Nanobody variants against a putative endonuclease

The target was a putative endonuclease from Myxococcota: MPERRYTVYLLRCADGSLYAGITDDLARRLATHNAGKGAKYTRARLPVEVAWKRGQQLPRHARQLEYALKALRRADKERLVAGDLALWRRLRRLAVTPL

The starting nanobody, numbered sequentially rather than by an antibody scheme, was: EVQLVESGGGLVQAGGSLRLSCAASGFTVSYWAMGWYRQAPGKQRVVVASIKDTGNTYYSNSVKGRFTISRDNAKNTVYLQMNSLKPEDTAVYYCAKLIVVGGDDDNEYLHYWGQGTQVTVSS

Backbone model:
Amino acid sequence: MPERRYTVYLLRCADGSLYAGITDDLARRLATHNAGKGAKYTRARLPVEVAWKRGQQLPRHARQLEYALKALRRADKERLVAGDLALWRRLRRLAVTPL
Amino acid sequence: EVQLVESGGGLVQAGGSLRLSCAASGFTVSYWAMGWYRQAPGKQRVVVASIKDTGNTYYSNSVKGRFTISRDNAKNTVYLQMNSLKPEDTAVYYCAKLIVVGGDDDNEYLHYWGQGTQVTVSS
Repeated sequence: MPERRYTVYLLRCADGSLYAGITDDLARRLATHNAGKGAKYTRARLPVEVAWKRGQQLPRHARQLEYALKALRRADKERLVAGDLALWRRLRRLAVTPL
Repeated sequence: EVQLVESGGGLVQAGGSLRLSCAASGFTVSYWAMGWYRQAPGKQRVVVASIKDTGNTYYSNSVKGRFTISRDNAKNTVYLQMNSLKPEDTAVYYCAKLIVVGGDDDNEYLHYWGQGTQVTVSS
């Protein structure tokens, strides 16, 4: 059986902030957030929309990427949303490399 | 619901100018990458200009120096100022909201399109 694949994502919240998460079903997860049944952060800032995503992540990489994304400063999340591929590649490399 | 309504198109003589407007509703334009695209008859829709949420801009080589993309956050509107128009600029112009997607090694985009506005440049 192939390993389950995850999507790592950033949501644009109604107040303009960015929320990081991972899921194996982004459409379902987005609907959960907008129904007010998601994270406490997004429930206070509805509606939310997908602003950036990277699919096809292995489970262990997705967990590391979520941690790395949540640790980013707002300005760096905005660089990802703007399509900064070099920043994305750096994050991916750091997240999948053992310390 | 996301809506994008383009306006400002029309018929203009070569060398003339037009300003296109893209009024957005259902989202805040300054939070998103926005773009202008055009489609000539029988051709694919191609990028003309874009403005990232950071404010950085991009122009295709065919329009660089002649066209300027801008936004007015108070009006939630994106503009395309088109100067020194040529017959080759004749097309339907579309406004788009862009979302970065893709795999590990590239950027791909999802587009949310407006209805389009016709620009016709006569010789």

Every structure and binding outcome here came from prediction, and none was measured.

The first variant, G102R in the binder's CDR3 loop, scored below the starting design. Gly102 had only grazed the target's Lys53, Arg54 and Gly55, and with arginine the binder could not be placed reliably. A long, positive side chain probably suited this already positive stretch poorly.

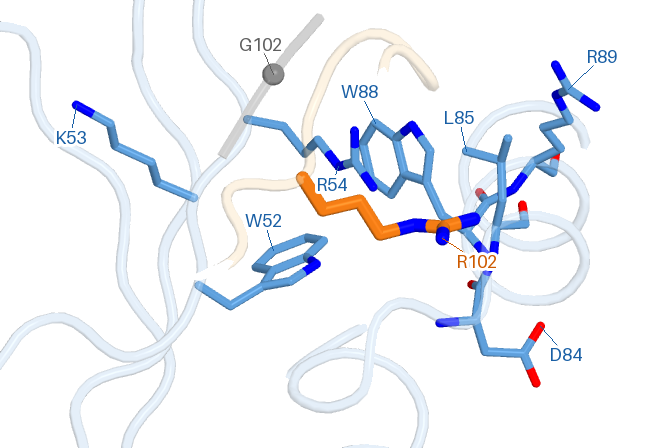
G102R overlaid on the earlier pose near target Lys53 and Arg54, with the old residue in gray, the new one in orange and the target's residues in blue. In every panel, a dashed line is a polar contact in that particular model; the text goes by what most predictions agree on, which may be fewer bonds.

D106L, also in CDR3, ranked lower than the start. Asp106 had made a backbone hydrogen bond to the target's Arg54, whereas the leucine variant had no convincing docked position. A backbone bond does not itself require aspartate, so leucine's greasy bulk may have been the problem.

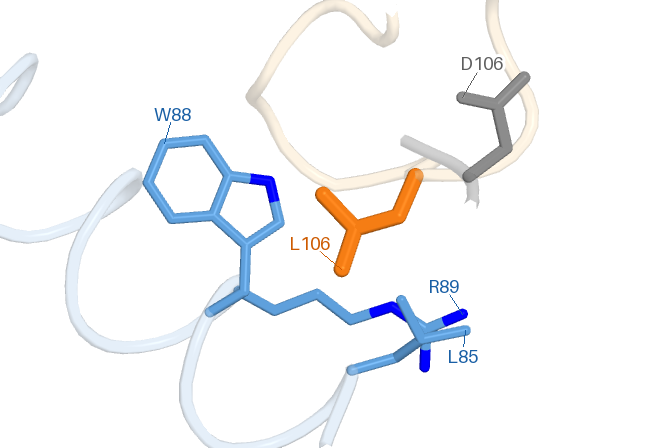
D106L beside target Leu85, Trp88 and Arg89.

In CDR1, Y31L was predicted to weaken binding. Tyr31 had rested against the target's Arg12 and Gly16, with a backbone hydrogen bond to Arg12. Leucine left the binding mode uncertain, perhaps because a branched side chain cannot cover that surface as a flat ring does.

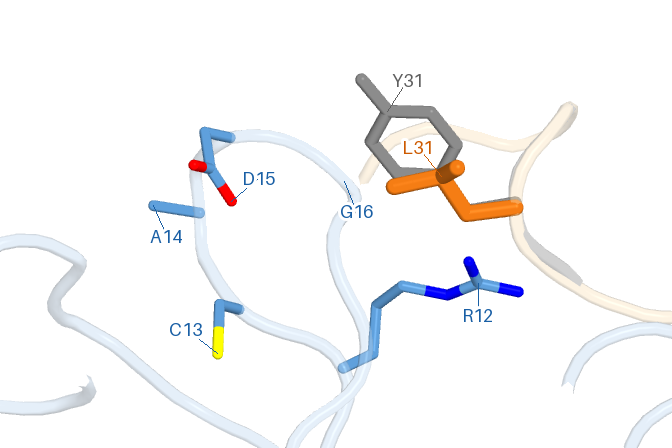
Y31L overlaid on the earlier pose, near target Arg12, Asp15 and Gly16.

D106S scored far above the start and became the working design. Serine kept the backbone hydrogen bond to the target's Arg54. Elsewhere, the binder's Asp53 came to lie against target Val81, while its Lys52 lost a hydrogen bond to the backbone of target Ala82. These small shifts hardly explain so large a gain. Possibly a small, neutral residue sat more easily in a loop crowded with acidic side chains.

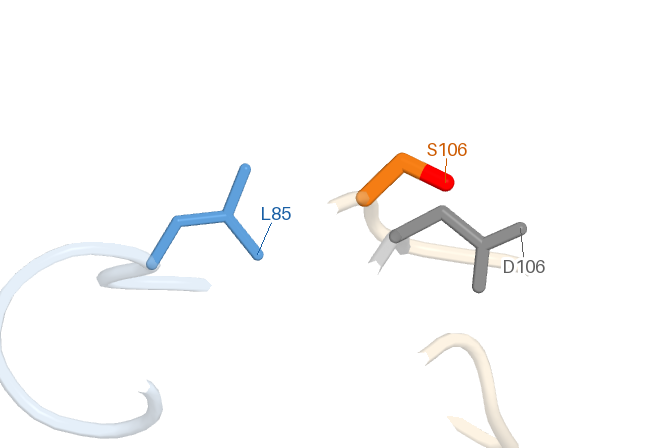
D106S next to target Leu85.

G102A was far inferior to this working design by the score. Gly102 had by then formed a backbone-to-backbone hydrogen bond with the target's Lys53, and one added methyl group left no dependable model of the complex. Together with the arginine result, this suggested that the loop needed glycine's small size or its freedom to adopt unusual backbone angles.

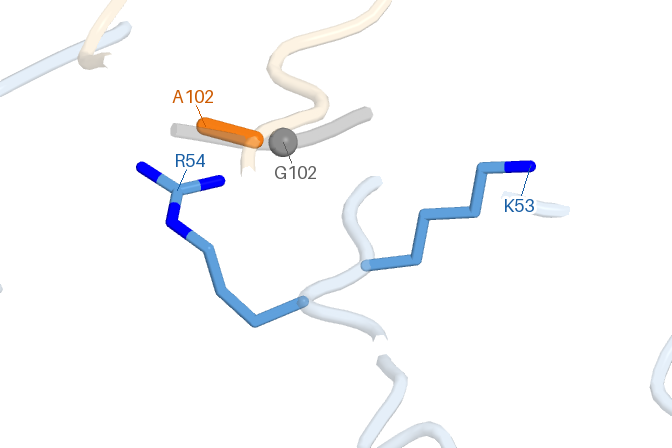
G102A alongside target Lys53 and Arg54.

Further along CDR3, D104L ranked far lower than the working design. Asp104 had formed a salt bridge with the target's Arg92 and backbone hydrogen bonds to its Trp88 and Arg92. Leucine has no charge to offer an arginine, and the binder's placement became unclear.

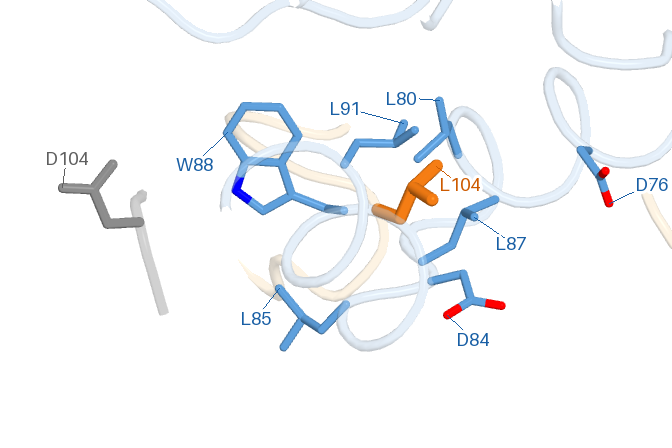
D104L superimposed on the earlier pose, with target Leu85, Leu87 and Trp88.

D104H also scored far below the working design. Histidine can form hydrogen bonds, yet it too gave no trustworthy complex. The two edits together implied that the negative charge facing target Arg92 mattered, and that polarity alone could not replace it.

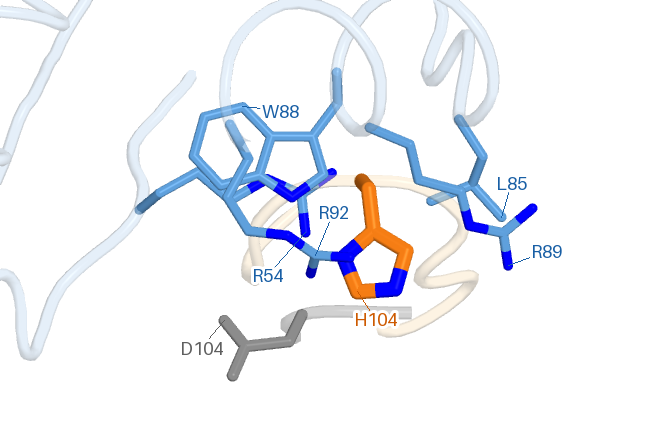
D104H superimposed on the earlier pose, with target Trp88, Arg89 and Arg92.

Near the beginning of CDR3, I99F was far inferior by the score. The binder's Ile99 had nestled against the target's Val50 and Ala51, but the phenylalanine variant could not be positioned with any certainty. Both side chains are hydrophobic, so the larger, rigid ring was probably the wrong shape for this spot on the target strand.

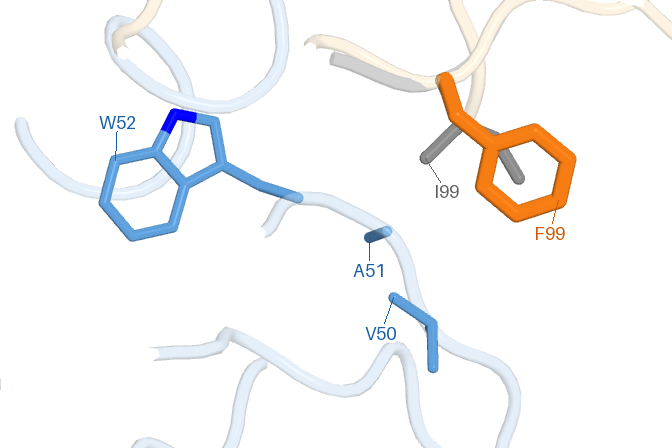
I99F overlaid on the earlier pose, next to target Val50, Ala51 and Trp52.

Y31H was predicted to weaken binding greatly. Tyrosine's contacts with the target's Arg12 and Gly16 gave way to an unresolved binding mode. Having a ring was apparently not enough, since histidine's is smaller and more polar.

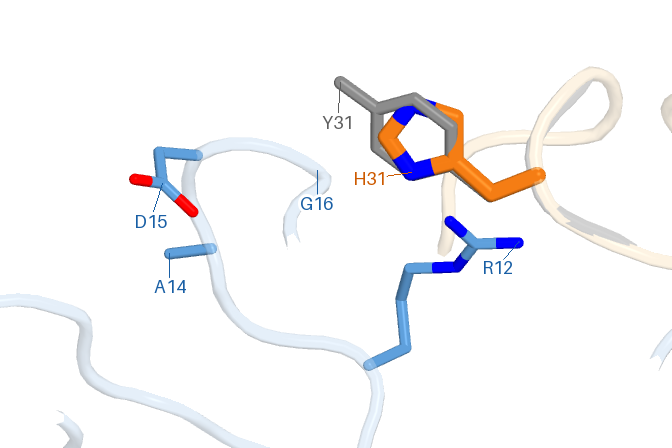
Y31H set onto the earlier pose beside target Arg12, Asp15 and Gly16.

With S106F, the design ranked far lower. Serine had supported the backbone hydrogen bond to target Arg54, but with phenylalanine the prediction settled on no clear arrangement. As with leucine, a large hydrophobic side chain seemed unwelcome here.

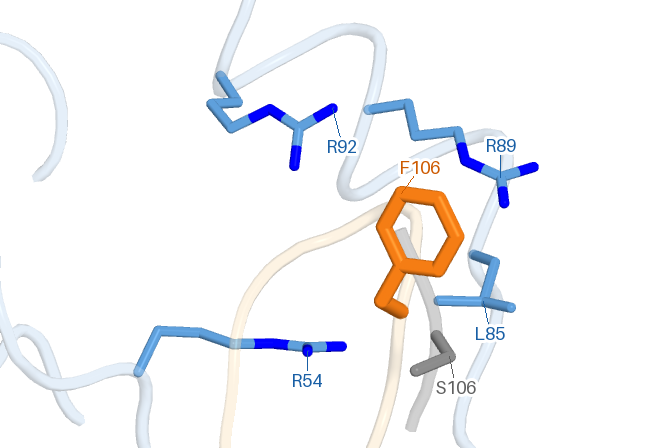
S106F set onto the earlier pose among target Arg54, Leu85 and Arg89.

D105Y scored far below the working design. Asp105 had made salt bridges with the target's Arg89 and Arg92, plus a backbone hydrogen bond to Arg89. The tyrosine variant could not be docked with confidence. Losing the charge opposite these helix arginines was a likely cause, although added bulk may have contributed.

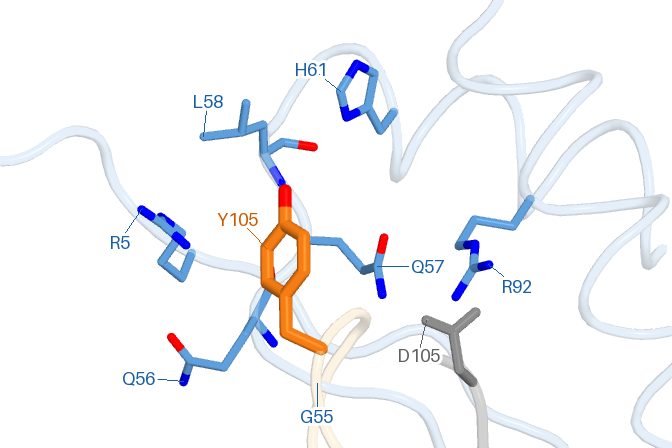
D105Y overlaid on the earlier pose, near target Gln57, His61 and Arg92.

In CDR2, D53T was superior by the score and joined D106S in the working design. Asp53 had formed a salt bridge with the target's Arg12, touched its Val81 and Ala82, and hydrogen bonded to the Ala82 backbone, but it also sat near the negative charge of target Glu78. Threonine only brushed these residues. The binder's Thr54 lost contact with Glu78, its Gly102 lost the bond to target Lys53, and a backbone hydrogen bond to target Arg89 passed from binder Asp105 to Asp104. Relief from charge repulsion may have outweighed the lost contacts.

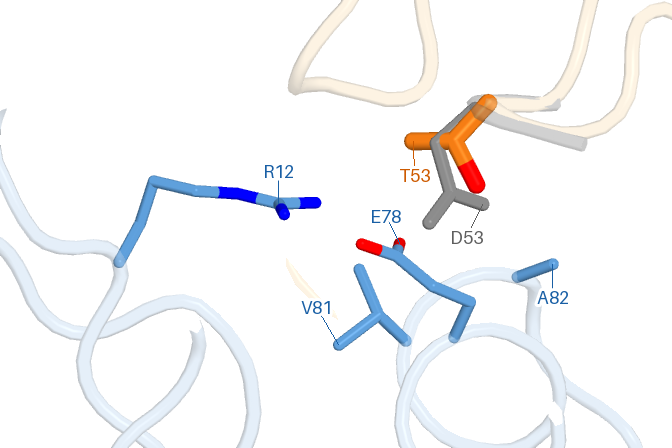
D53T facing target Arg12, Glu78, Val81 and Ala82.

V100L in CDR3 ranked far lower than the new working design. Like valine, leucine leaned on the target's Trp52 and paired its backbone with that of target Lys53. The binder's Asp104 and Asp105 rearranged along the target helix, even gaining some contacts. The contacts did not explain the drop, though a β-branched residue such as valine generally favors the extended backbone used in strand pairing.

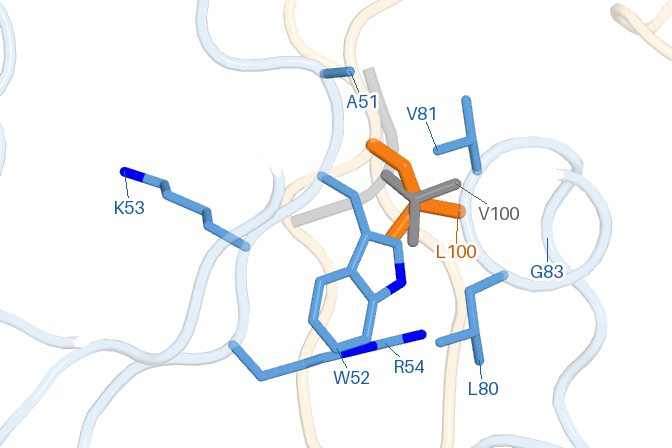
V100L with target Trp52, Lys53 and Gly83.

K97Q, at the base of CDR3, was predicted to weaken binding sharply. Lys97 had formed a salt bridge with the target's Glu49. Glutamine is long and polar but neutral, and no reliable complex emerged, which pointed to the charge as the useful feature.

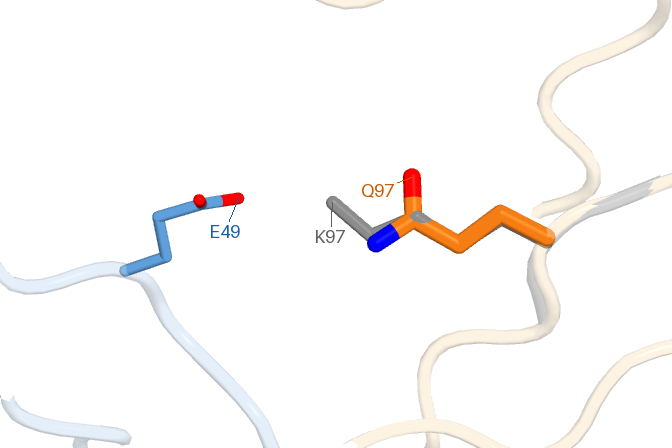
K97Q superimposed on the earlier pose opposite target Glu49.

By the score, N107M was far inferior. The binder's Asn107 had hydrogen bonded to the backbone of target Gly83 while nestling against Gly83 and Leu85. With methionine, the binder's position was in doubt. Its side chain could supply hydrophobic contact, but presumably could not stand in for the amide's hydrogen bond.

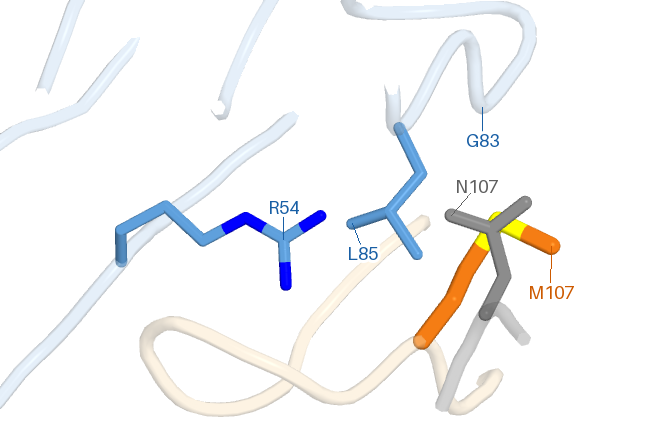
N107M near target Arg54, Gly83 and Leu85.

A33P in CDR1 was predicted to strengthen binding and was carried forward with D53T and D106S. Ala33 had made no consistent contact with the target, whereas proline sat against target Val81. The ring likely supplied a small hydrophobic contact, and it may also have steadied the backbone beside the binder's Trp32.

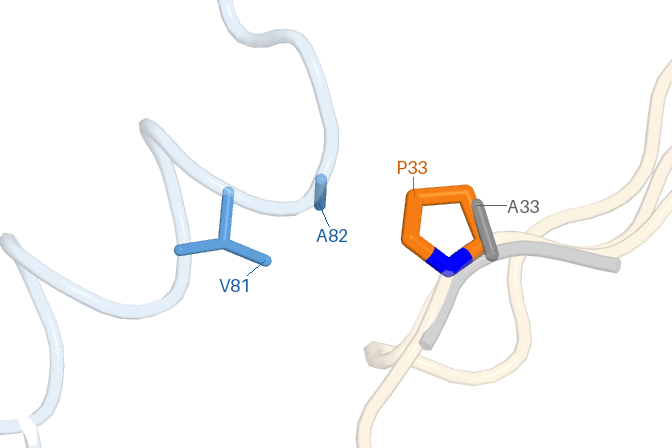
A33P beside target Val81 and Ala82.

S106G scored below this working design. Ser106 was by then only skimming the target's Leu85, and glycine restored the backbone hydrogen bond to target Arg54. The binder's Val100, Gly102 and Gly103 gained contacts with target Gly83, Gly55 and Trp88, respectively, while its Gly102, Asp104 and Asn107 lost theirs with target Arg54, Arg89 and Leu85. This trade gave no clear explanation, but another glycine may have made the loop too flexible.

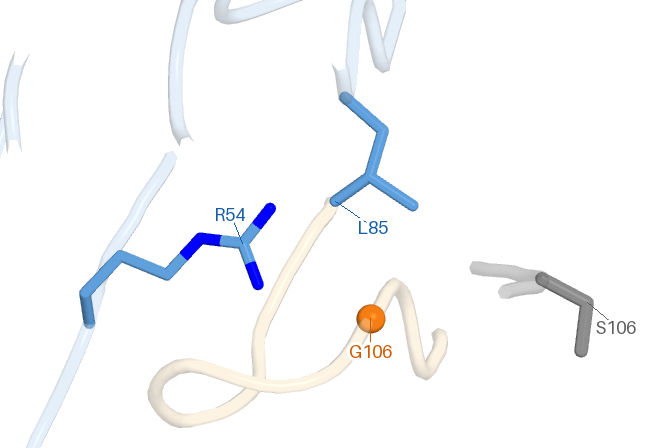
S106G near target Arg54 and Leu85, with the earlier binder overlaid on the new pose.

Y31I ranked lower than the working design. Isoleucine kept both the backbone hydrogen bond and the packing with the target's Arg12, but no longer reached target Gly16. As with leucine and histidine, the shorter side chain probably covered less of this patch than tyrosine.

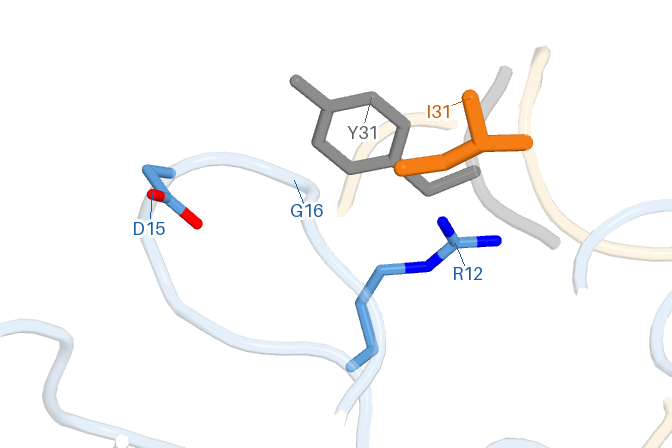
Y31I with target Arg12, Asp15 and Gly16.

F27R in CDR1 was inferior by the score. Phe27 had made only glancing contact with the target's Glu49, and arginine formed a salt bridge with it. In CDR3, Val100, Val101 and Gly103 gained contacts, while Gly102 and Asp104 lost backbone hydrogen bonds to target Arg54 and Arg89. The new bridge may have added little because the binder's Lys97 already paired with Glu49, and phenylalanine may have helped support CDR1.

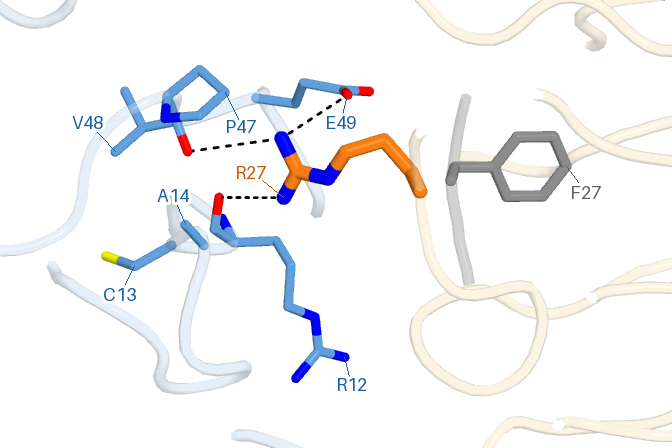
F27R near target Arg12, Pro47 and Glu49.

The best design overall was A33P+D53T+D106S, which ranked far higher than the start and had a moderately confident predicted interface.

Its sequence was: EVQLVESGGGLVQAGGSLRLSCAASGFTVSYWPMGWYRQAPGKQRVVVASIKTTGNTYYSNSVKGRFTISRDNAKNTVYLQMNSLKPEDTAVYYCAKLIVVGGDDSNEYLHYWGQGTQVTVSS

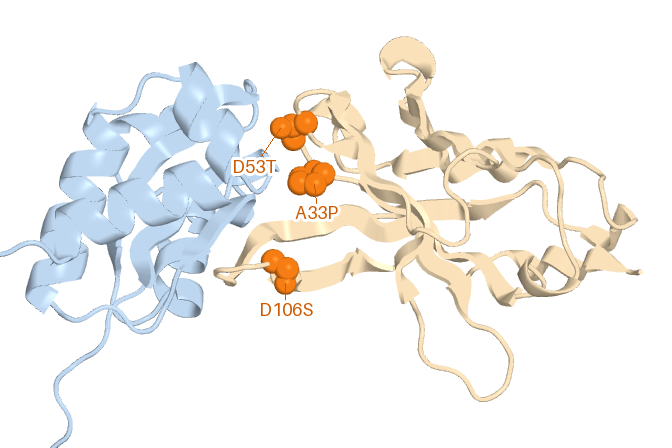
The whole final complex, with the target in pale blue, the binder in pale orange and the side chains changed by A33P+D53T+D106S as orange spheres.

For this target, the predictions favored a CDR3 lying along the target strand from Val50 to Arg54, with β-branched hydrophobic residues at binder positions 99 to 101 followed by glycines at 102 and 103. They favored matched charges on either side, with binder Lys97 facing target Glu49 and binder Asp104 facing target Arg92. The binder's Asp105 was preferred to tyrosine, although its salt bridges did not persist in the final model. Serine did best at binder position 106, and Asn107 supplied an amide for the backbone of target Gly83.

Outside CDR3, the modelled interface rested on the binder's aromatic Tyr31 and Trp32 around target Arg12, though Trp32 was never varied, along with its Pro33 against target Val81 and its Lys52 against target Ala82. Neutral threonine was favored over aspartate at binder position 53, near target Glu78. The predictions argued against enlarging binder residues 99, 100, 102 or 106, shrinking Tyr31, removing the charges at 97, 104 or 105, or placing another positive charge at 27.